Designing a minibinder for a bacterial YqcC-like domain-containing protein

The target is a YqcC-like domain-containing protein from bacteria.

Target sequence: MSGNTRSEKDKQVLAKLAEIEAEMKRIEFWTDDPVKSEVTNFMDAPSFEWWLQCVFLPNARKAARKGEYPEKSQVGLLALRQYDYHTYVEEAQQLLMLLNQFDQLVENS

Starting binder sequence: SEREKIEKAIDENLEKLLDPSKSPKEKEKIAIIIYKLLKKLPPERRKYYVDKFYDELDNNPELDLGAKAELAMLIVAFEAQ

This is the structural model for those sequences.
Amino acid sequence: MSGNTRSEKDKQVLAKLAEIEAEMKRIEFWTDDPVKSEVTNFMDAPSFEWWLQCVFLPNARKAARKGEYPEKSQVGLLALRQYDYHTYVEEAQQLLMLLNQFDQLVENS
Amino acid sequence: SEREKIEKAIDENLEKLLDPSKSPKEKEKIAIIIYKLLKKLPPERRKYYVDKFYDELDNNPELDLGAKAELAMLIVAFEAQ
């Protein structure tokens, strides 16, 4: 019977989310005083980076602390759209890889 | 009816989105059109299309990268509601 506080998956997801935050800070996609907004829909957000910082990361951390994950996660393909497909953003390629890894961790049982 | 017109337009634009001959900029505009049309639909019909987009991602081996990217955008935009 697995515990709900310290599964290996939860540990891996939280570690990956910390890597994502650190990389966003390294490439200066992180803002210490982000614009306040109630939007949660990516398309209505001030920017994709704002959405990652203010909606995605808090929600993913909440899910990991509860051990309650969605069946599917597509943030990697969304990041591919933003940083590679429409416009190649060289400095964001590591972040893109990390977001793809997050999706893989969430979707593996 | 108005819903039938909206859904017909979504279906037509989805066919274009899946067409590998469309450029990245064309697919982006097509995806934005689909996004705006989906916003006009009730939640149960939005869910129908989100499920359809997942089915394409999971089961269509002929999807080009642009189609995958734009389908993912549409899924993320409406799945969280």

All structures and outcomes here come from computation, and none is measured at the bench.

1. What does A to N at position 77, in the binder's fourth helix, do to the starting design? It is predicted to strengthen binding. Alanine offers only a backbone hydrogen bond with target N41. Asparagine rests against target N41, F42 and M43 and hydrogen bonds to the backbone of F42 and M43, so its amide probably suits this exposed stretch of main chain. Binder E28 also gains a salt bridge to target R81. This candidate becomes the reference, the best design so far, on which new mutations are made and judged.

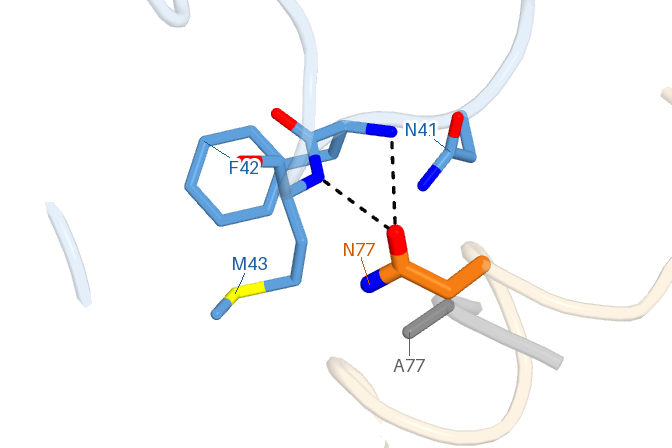
A to N at position 77, with the old side chain in gray, the new one in orange and target N41, F42 and M43 in blue. Each close-up shows one of several predicted models, with close polar atoms joined by dashes; the description keeps to bonds found in a majority of the models.

2. How does L to A at position 65, also in helix 4, fare? The candidate is a poorer predicted binder, and L65 stays. Leucine lies against target L80 and Y85, whereas alanine only grazes Y85. Lost hydrophobic contact is the likely cost, though the salt bridge from binder E28 to target R81 disappears too.

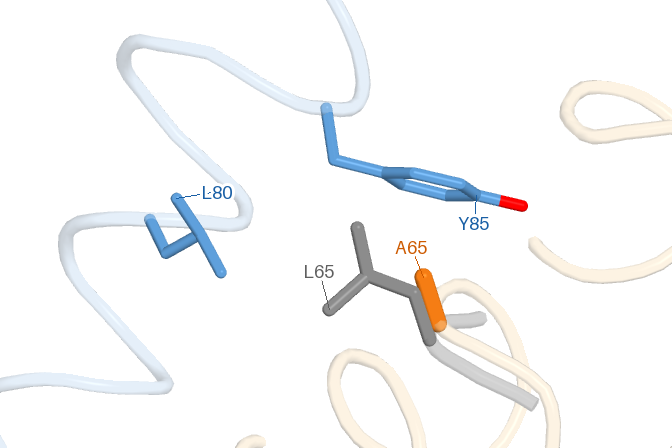
L to A at position 65, beside target L80 and Y85.

3. What follows from A to Q at position 72, in the middle of helix 4? It is expected to reduce affinity sharply and is dropped. The alanine methyl group sits against target L77, and with glutamine the binder cannot be placed reliably. There may be too little room for a long polar side chain.

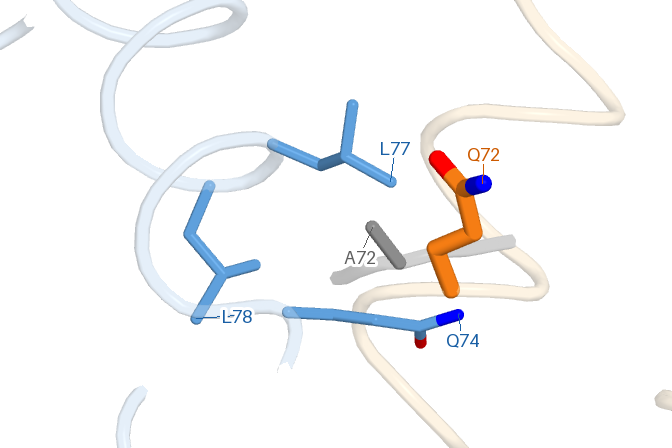
A to Q at position 72, with target Q74, L77 and L78.

4. What about L to M at position 57, in helix 3, together with Q to M at position 81, the binder's last residue? The pair is expected to enhance affinity, and both mutations enter the reference. Position 57 only brushes target Q74 and L77 before and after, and position 81 has no lasting target contact in either form. The contacts do not explain the gain, and neither mutation can be credited alone.

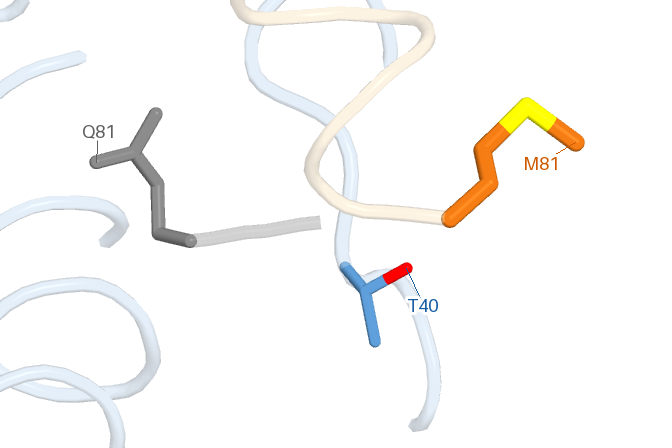
Q to M at position 81, with target T40 and the old binder superimposed on the new pose.

5. Does E to D at position 70, in helix 4, make a difference? It is predicted to weaken binding greatly, so E70 remains. Glutamate lies along target R81, forms a salt bridge with it and hydrogen bonds to target H86. Aspartate, one carbon shorter, keeps only the salt bridge, which suggests that reach matters as well as charge.

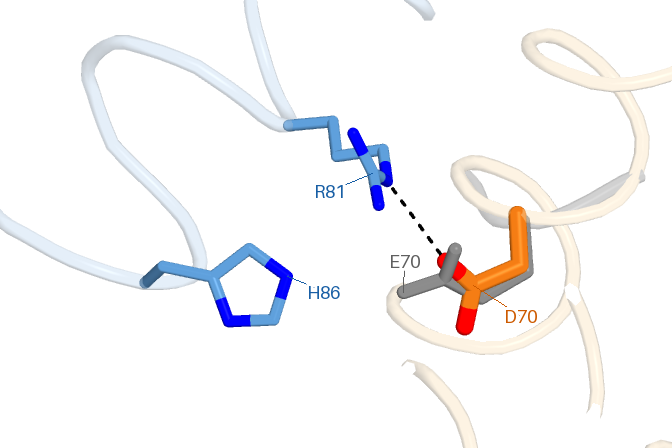
E to D at position 70, with target R81 and H86.

6. How does the binder respond to Y to W at position 35, in helix 2, plus M to S at position 57? It becomes a much poorer predicted binder, and neither mutation is kept. Tyrosine touches target M43 and hydrogen bonds to target N41 and D44; tryptophan touches N41 and M43 without those bonds. Serine loses a faint contact with target L77. New contacts from binder K68 to target L77 and binder A72 to target Q74 apparently do not compensate. The missing hydrogen bonds are a plausible cause, but either mutation could contribute.

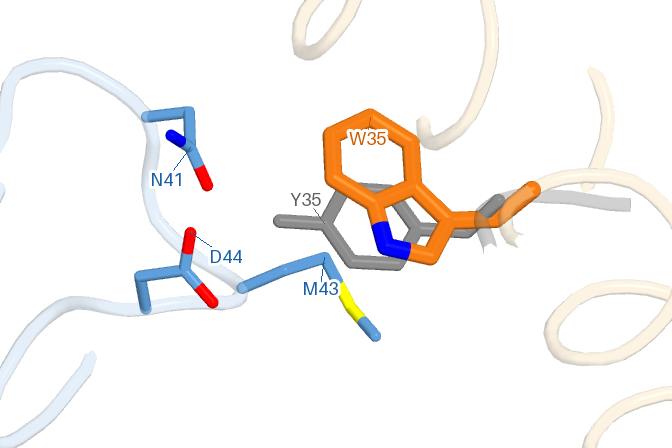
Y to W at position 35, with target N41, M43 and D44.

7. What comes of Y to D at position 35 with A to T at position 69, in helix 4? Together they are expected to reduce affinity substantially, and the reference stands. Aspartate still meets target M43, now also touched by binder I32, but it loses the tyrosine's hydrogen bonds and may repel target D44. Threonine contacts target R81 just as alanine does. The contacts point toward position 35, though the two effects are not separated.

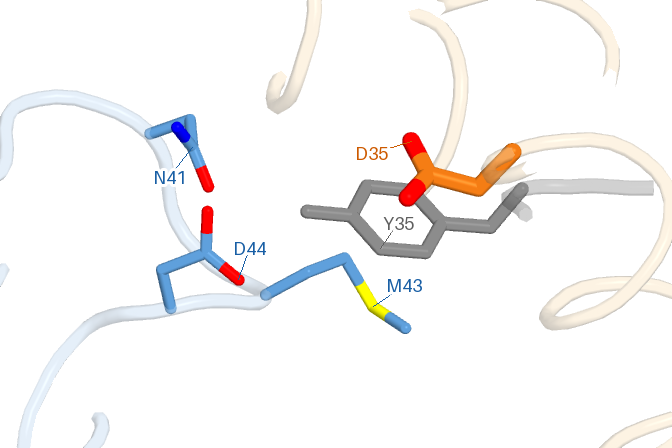
Y to D at position 35, near target N41, M43 and D44.

8. What happens with E to K at position 70 and M to V at position 73, both in helix 4? Binding is predicted to weaken greatly, and both are discarded. In the reference, binder E70 pairs with target R81, while binder M73 nestles among target F42, M43, L78 and R81. The candidate has no dependable bound arrangement, so any reason rests on chemistry alone: lysine could repel the arginine, and valine could leave the methionine's space underfilled.

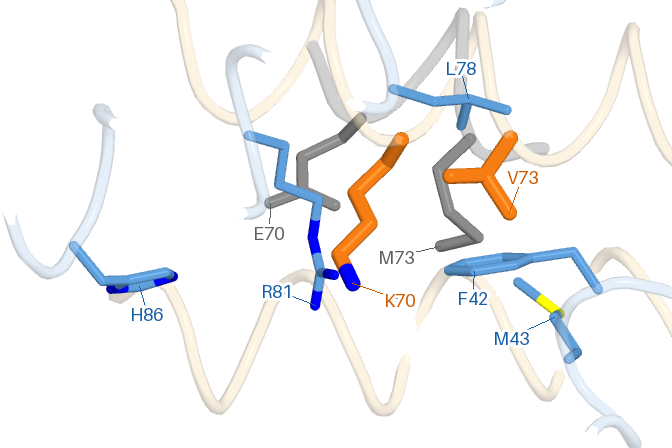
M to V at position 73 and E to K at position 70, with target F42, M43, L78, R81 and H86.

9. How do Y to W at position 54, in helix 3, and A to H at position 72 fare together? They give a far poorer predicted binder and are set aside. Binder Y54 rests on target K72 and Q74, and binder A72 on target L77, but where their replacements sit is uncertain. Crowding at binder position 72 would agree with candidate 3, although the tryptophan may also play a part.

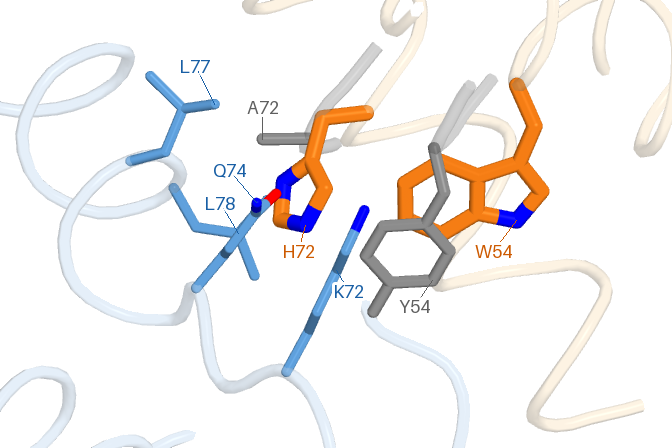
A to H at position 72 and Y to W at position 54, with target K72, Q74, L77 and L78.

10. What is the effect of G to V at position 66 and A to L at position 72, both in helix 4? They are expected to reduce affinity severely, leaving the reference unchanged. Binder G66 skims target Y85 and binder A72 meets target L77, while the candidate yields no trustworthy complex. Since leucine is nonpolar, size may be the trouble at position 72, but the valine's share is unknown.

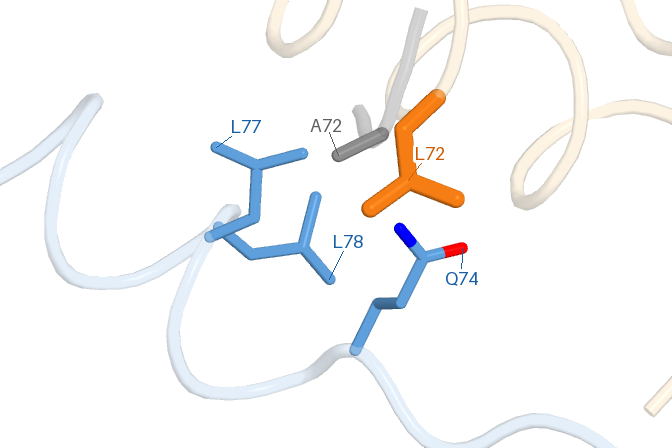
A to L at position 72, beside target Q74, L77 and L78.

11. Where does E to N at position 70 lead? It is predicted to weaken binding markedly and is not kept. Asparagine hydrogen bonds to target R81 but gives up the salt bridge, the close fit along that arginine and the bond to target H86. Taken with candidate 5, this suggests that the site favors glutamate's combination of length and negative charge.

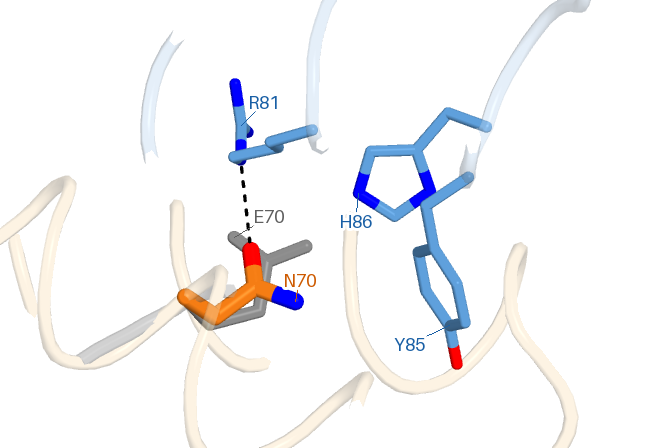
E to N at position 70, with target R81, Y85 and H86.

12. What does N to A at position 77, a return to the starting residue, do? The result is a much poorer predicted binder, so N77 stays. In the reference, asparagine fits against target N41, F42 and M43, hydrogen bonding to N41 and to the backbone of the others. Alanine has only a backbone bond with N41, which supports the amide's role inferred from candidate 1.

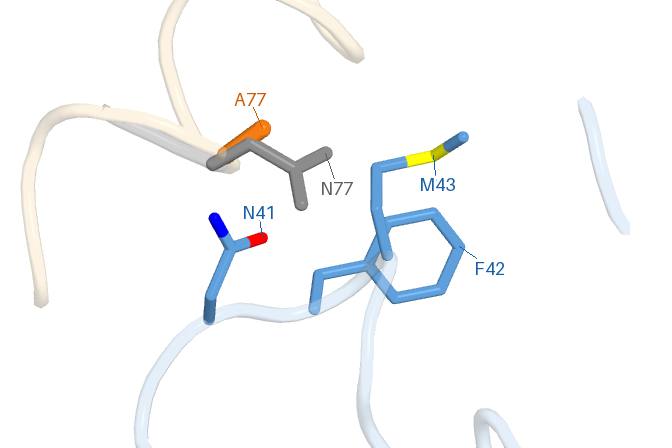
N to A at position 77, with target N41, F42 and M43.

13. How does K to I at position 39, in helix 2, turn out? It is predicted to strengthen binding and joins the reference. Lysine forms a salt bridge with target D44, whereas isoleucine makes no persistent contact with the target, so the contacts do not account for the gain. In general, a salt bridge can be worth little when its charges are equally well satisfied by water.

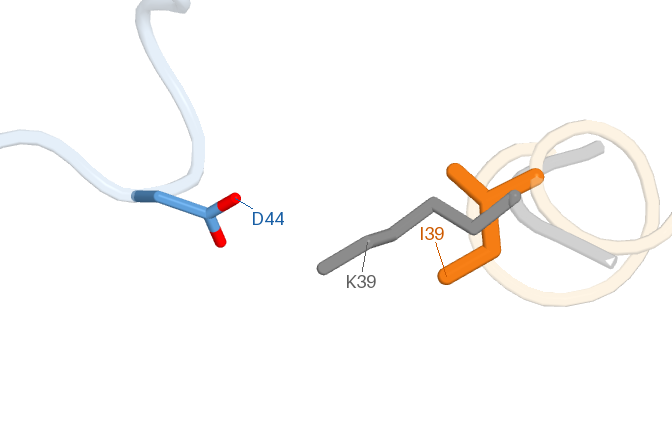
K to I at position 39, with target D44.

14. What about Y to H at position 35? It is expected to reduce affinity greatly, and Y35 is retained. Histidine stays against target M43 but lacks the hydrogen bonds to target N41 and D44, and binder N77 loses its own bond to N41. The smaller ring probably cannot place a polar group where the tyrosine hydroxyl sits.

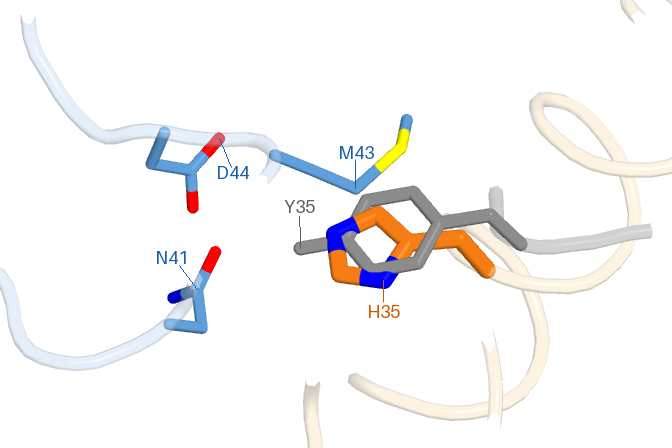
Y to H at position 35, beside target N41, M43 and D44.

15. What results from A to D at position 69 combined with N to T at position 77? The combination is predicted to weaken binding sharply and is dropped. Binder A69 touches target R81 and binder N77 bonds to target N41, F42 and M43, but the candidate's placement is too uncertain for comparison. Threonine may fail to reproduce the amide's bonds, and aspartate may be costly to bury.

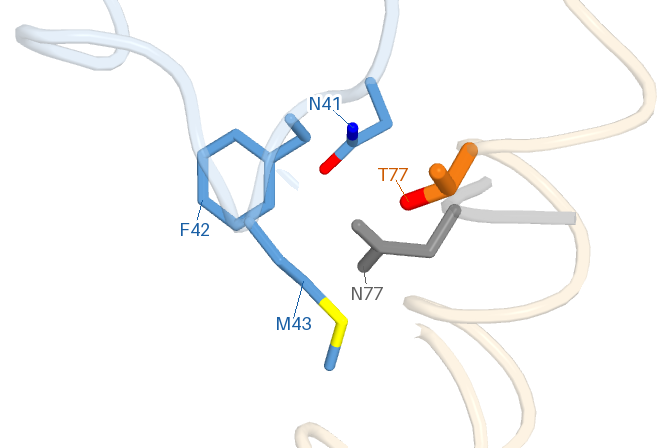
N to T at position 77, with target N41, F42 and M43.

16. How does a candidate with P to S at position 24, in helix 2, and G to E at position 66 compare? It is a poorer predicted binder, and the reference holds. Proline leans on target Y85, and serine loses that contact. Glutamate lies against Y85, which glycine hardly reaches, and adds a backbone hydrogen bond with it. Binder A69 also gains contact with target Y85, and binder A72 with target Q74. The added contacts do not explain the decline; losing proline's ring or glycine's flexibility may outweigh them.

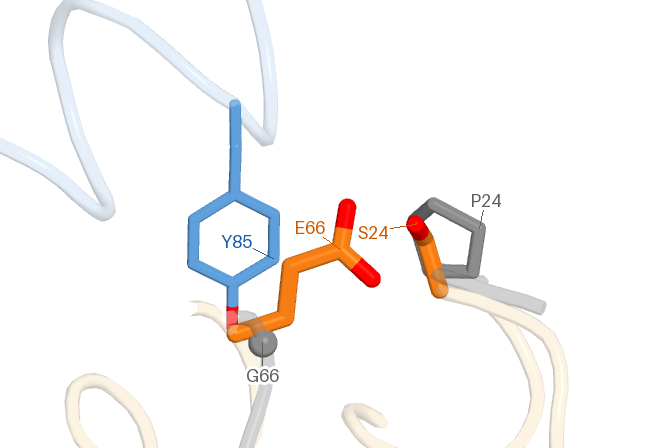
P to S at position 24 and G to E at position 66, with target Y85.

17. What does N to A at position 77 do now that the reference carries I39? Again it is expected to reduce affinity steeply, and N77 remains. The asparagine's network with target N41, F42 and M43 shrinks to a backbone bond with N41, so its value appears to hold with either residue at binder position 39.

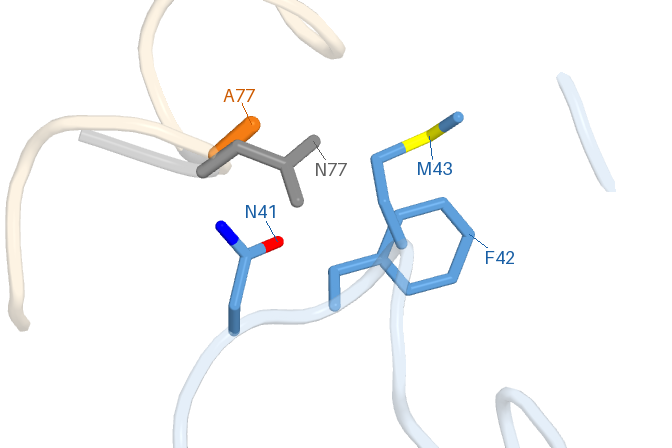
N to A at position 77, beside target N41, F42 and M43.

18. What happens with Y to F at position 54 and A to L at position 69? This candidate is a better predicted binder and becomes the reference. Phenylalanine keeps the contact with target K72 but loses target Q74. Where alanine meets only target R81, leucine spreads across target L77, L80, R81 and Y85. Binder K68 gains contact with L77, while binder L65 gives up L80. Fuller coverage of this largely nonpolar patch is a likely reason, though neither mutation is tested alone.

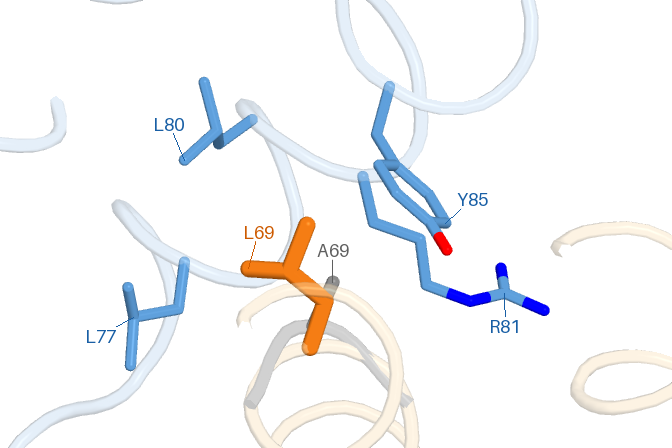
A to L at position 69, with target L77, L80, R81 and Y85.

19. How does Y to A at position 35 fare? It is predicted to weaken binding and is not adopted. Alanine still touches target M43, but the hydrogen bonds to target N41 and D44 vanish, and binder N77 no longer rests against N41. Every replacement tried for Y35 loses its hydrogen bonds, which suggests that touching M43 is not enough.

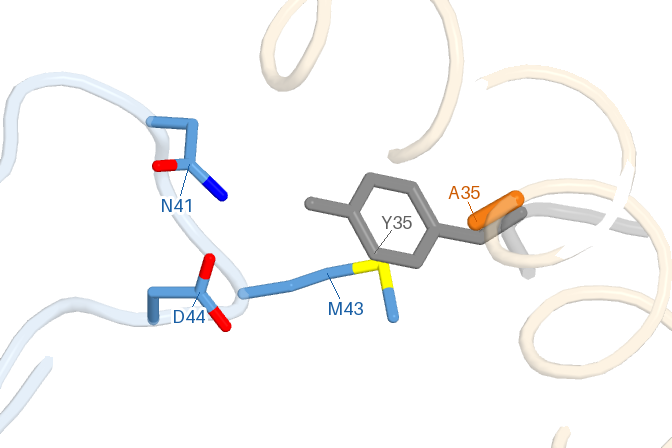
Y to A at position 35, with target N41, M43 and D44.

The best design overall is candidate 18, a far better predicted binder than the start, with a confidently modelled interface. It carries K to I at position 39, Y to F at position 54, L to M at position 57, A to L at position 69, A to N at position 77 and Q to M at position 81. In this complex, binder M81 settles against target N59, A60, P70 and F102, contacts not seen when it is first introduced.

Final binder sequence: SEREKIEKAIDENLEKLLDPSKSPKEKEKIAIIIYKLLIKLPPERRKYYVDKFFDEMDNNPELDLGAKLELAMLIVNFEAM

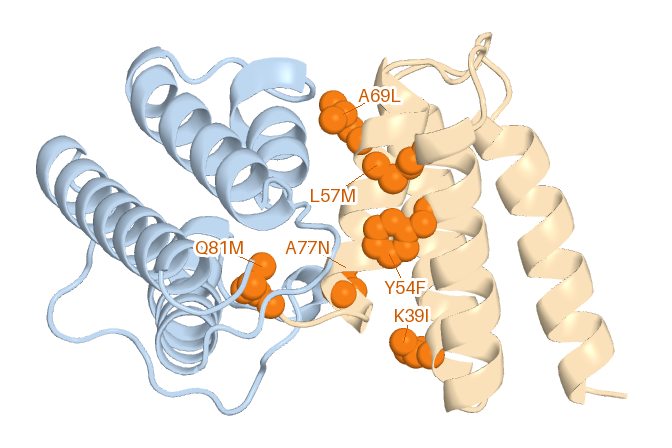
The whole final complex, with the target in pale blue, the binder in pale orange and the side chains that differ from the start as orange spheres.

Against this target, the predictions favor an interface carried by binder helix 4 with support from helix 2. The preferred polar residues are specific: asparagine at position 77 for the backbone of target F42 and M43, glutamate at 70 for target R81 and H86, and tyrosine at 35 for target N41 and D44.

Around them, the predictions favor nonpolar side chains of suitable size: leucine at position 65 against target Y85, a small alanine at 72 against target L77, and leucine at 69, whose benefit is seen only alongside phenylalanine at 54. Binder M73 and V76 cover the hydrophobic surface around target L78, and binder E28 and D58 pair with target R81 and K72 respectively, though none is tested alone. Isoleucine at 39 and the methionine pair at 57 and 81 are also favored, for less clear reasons.

The predictions argue against enlarging binder position 72, trimming L65, shortening E70 or removing its charge, and giving up the hydrogen bonds of Y35 or N77.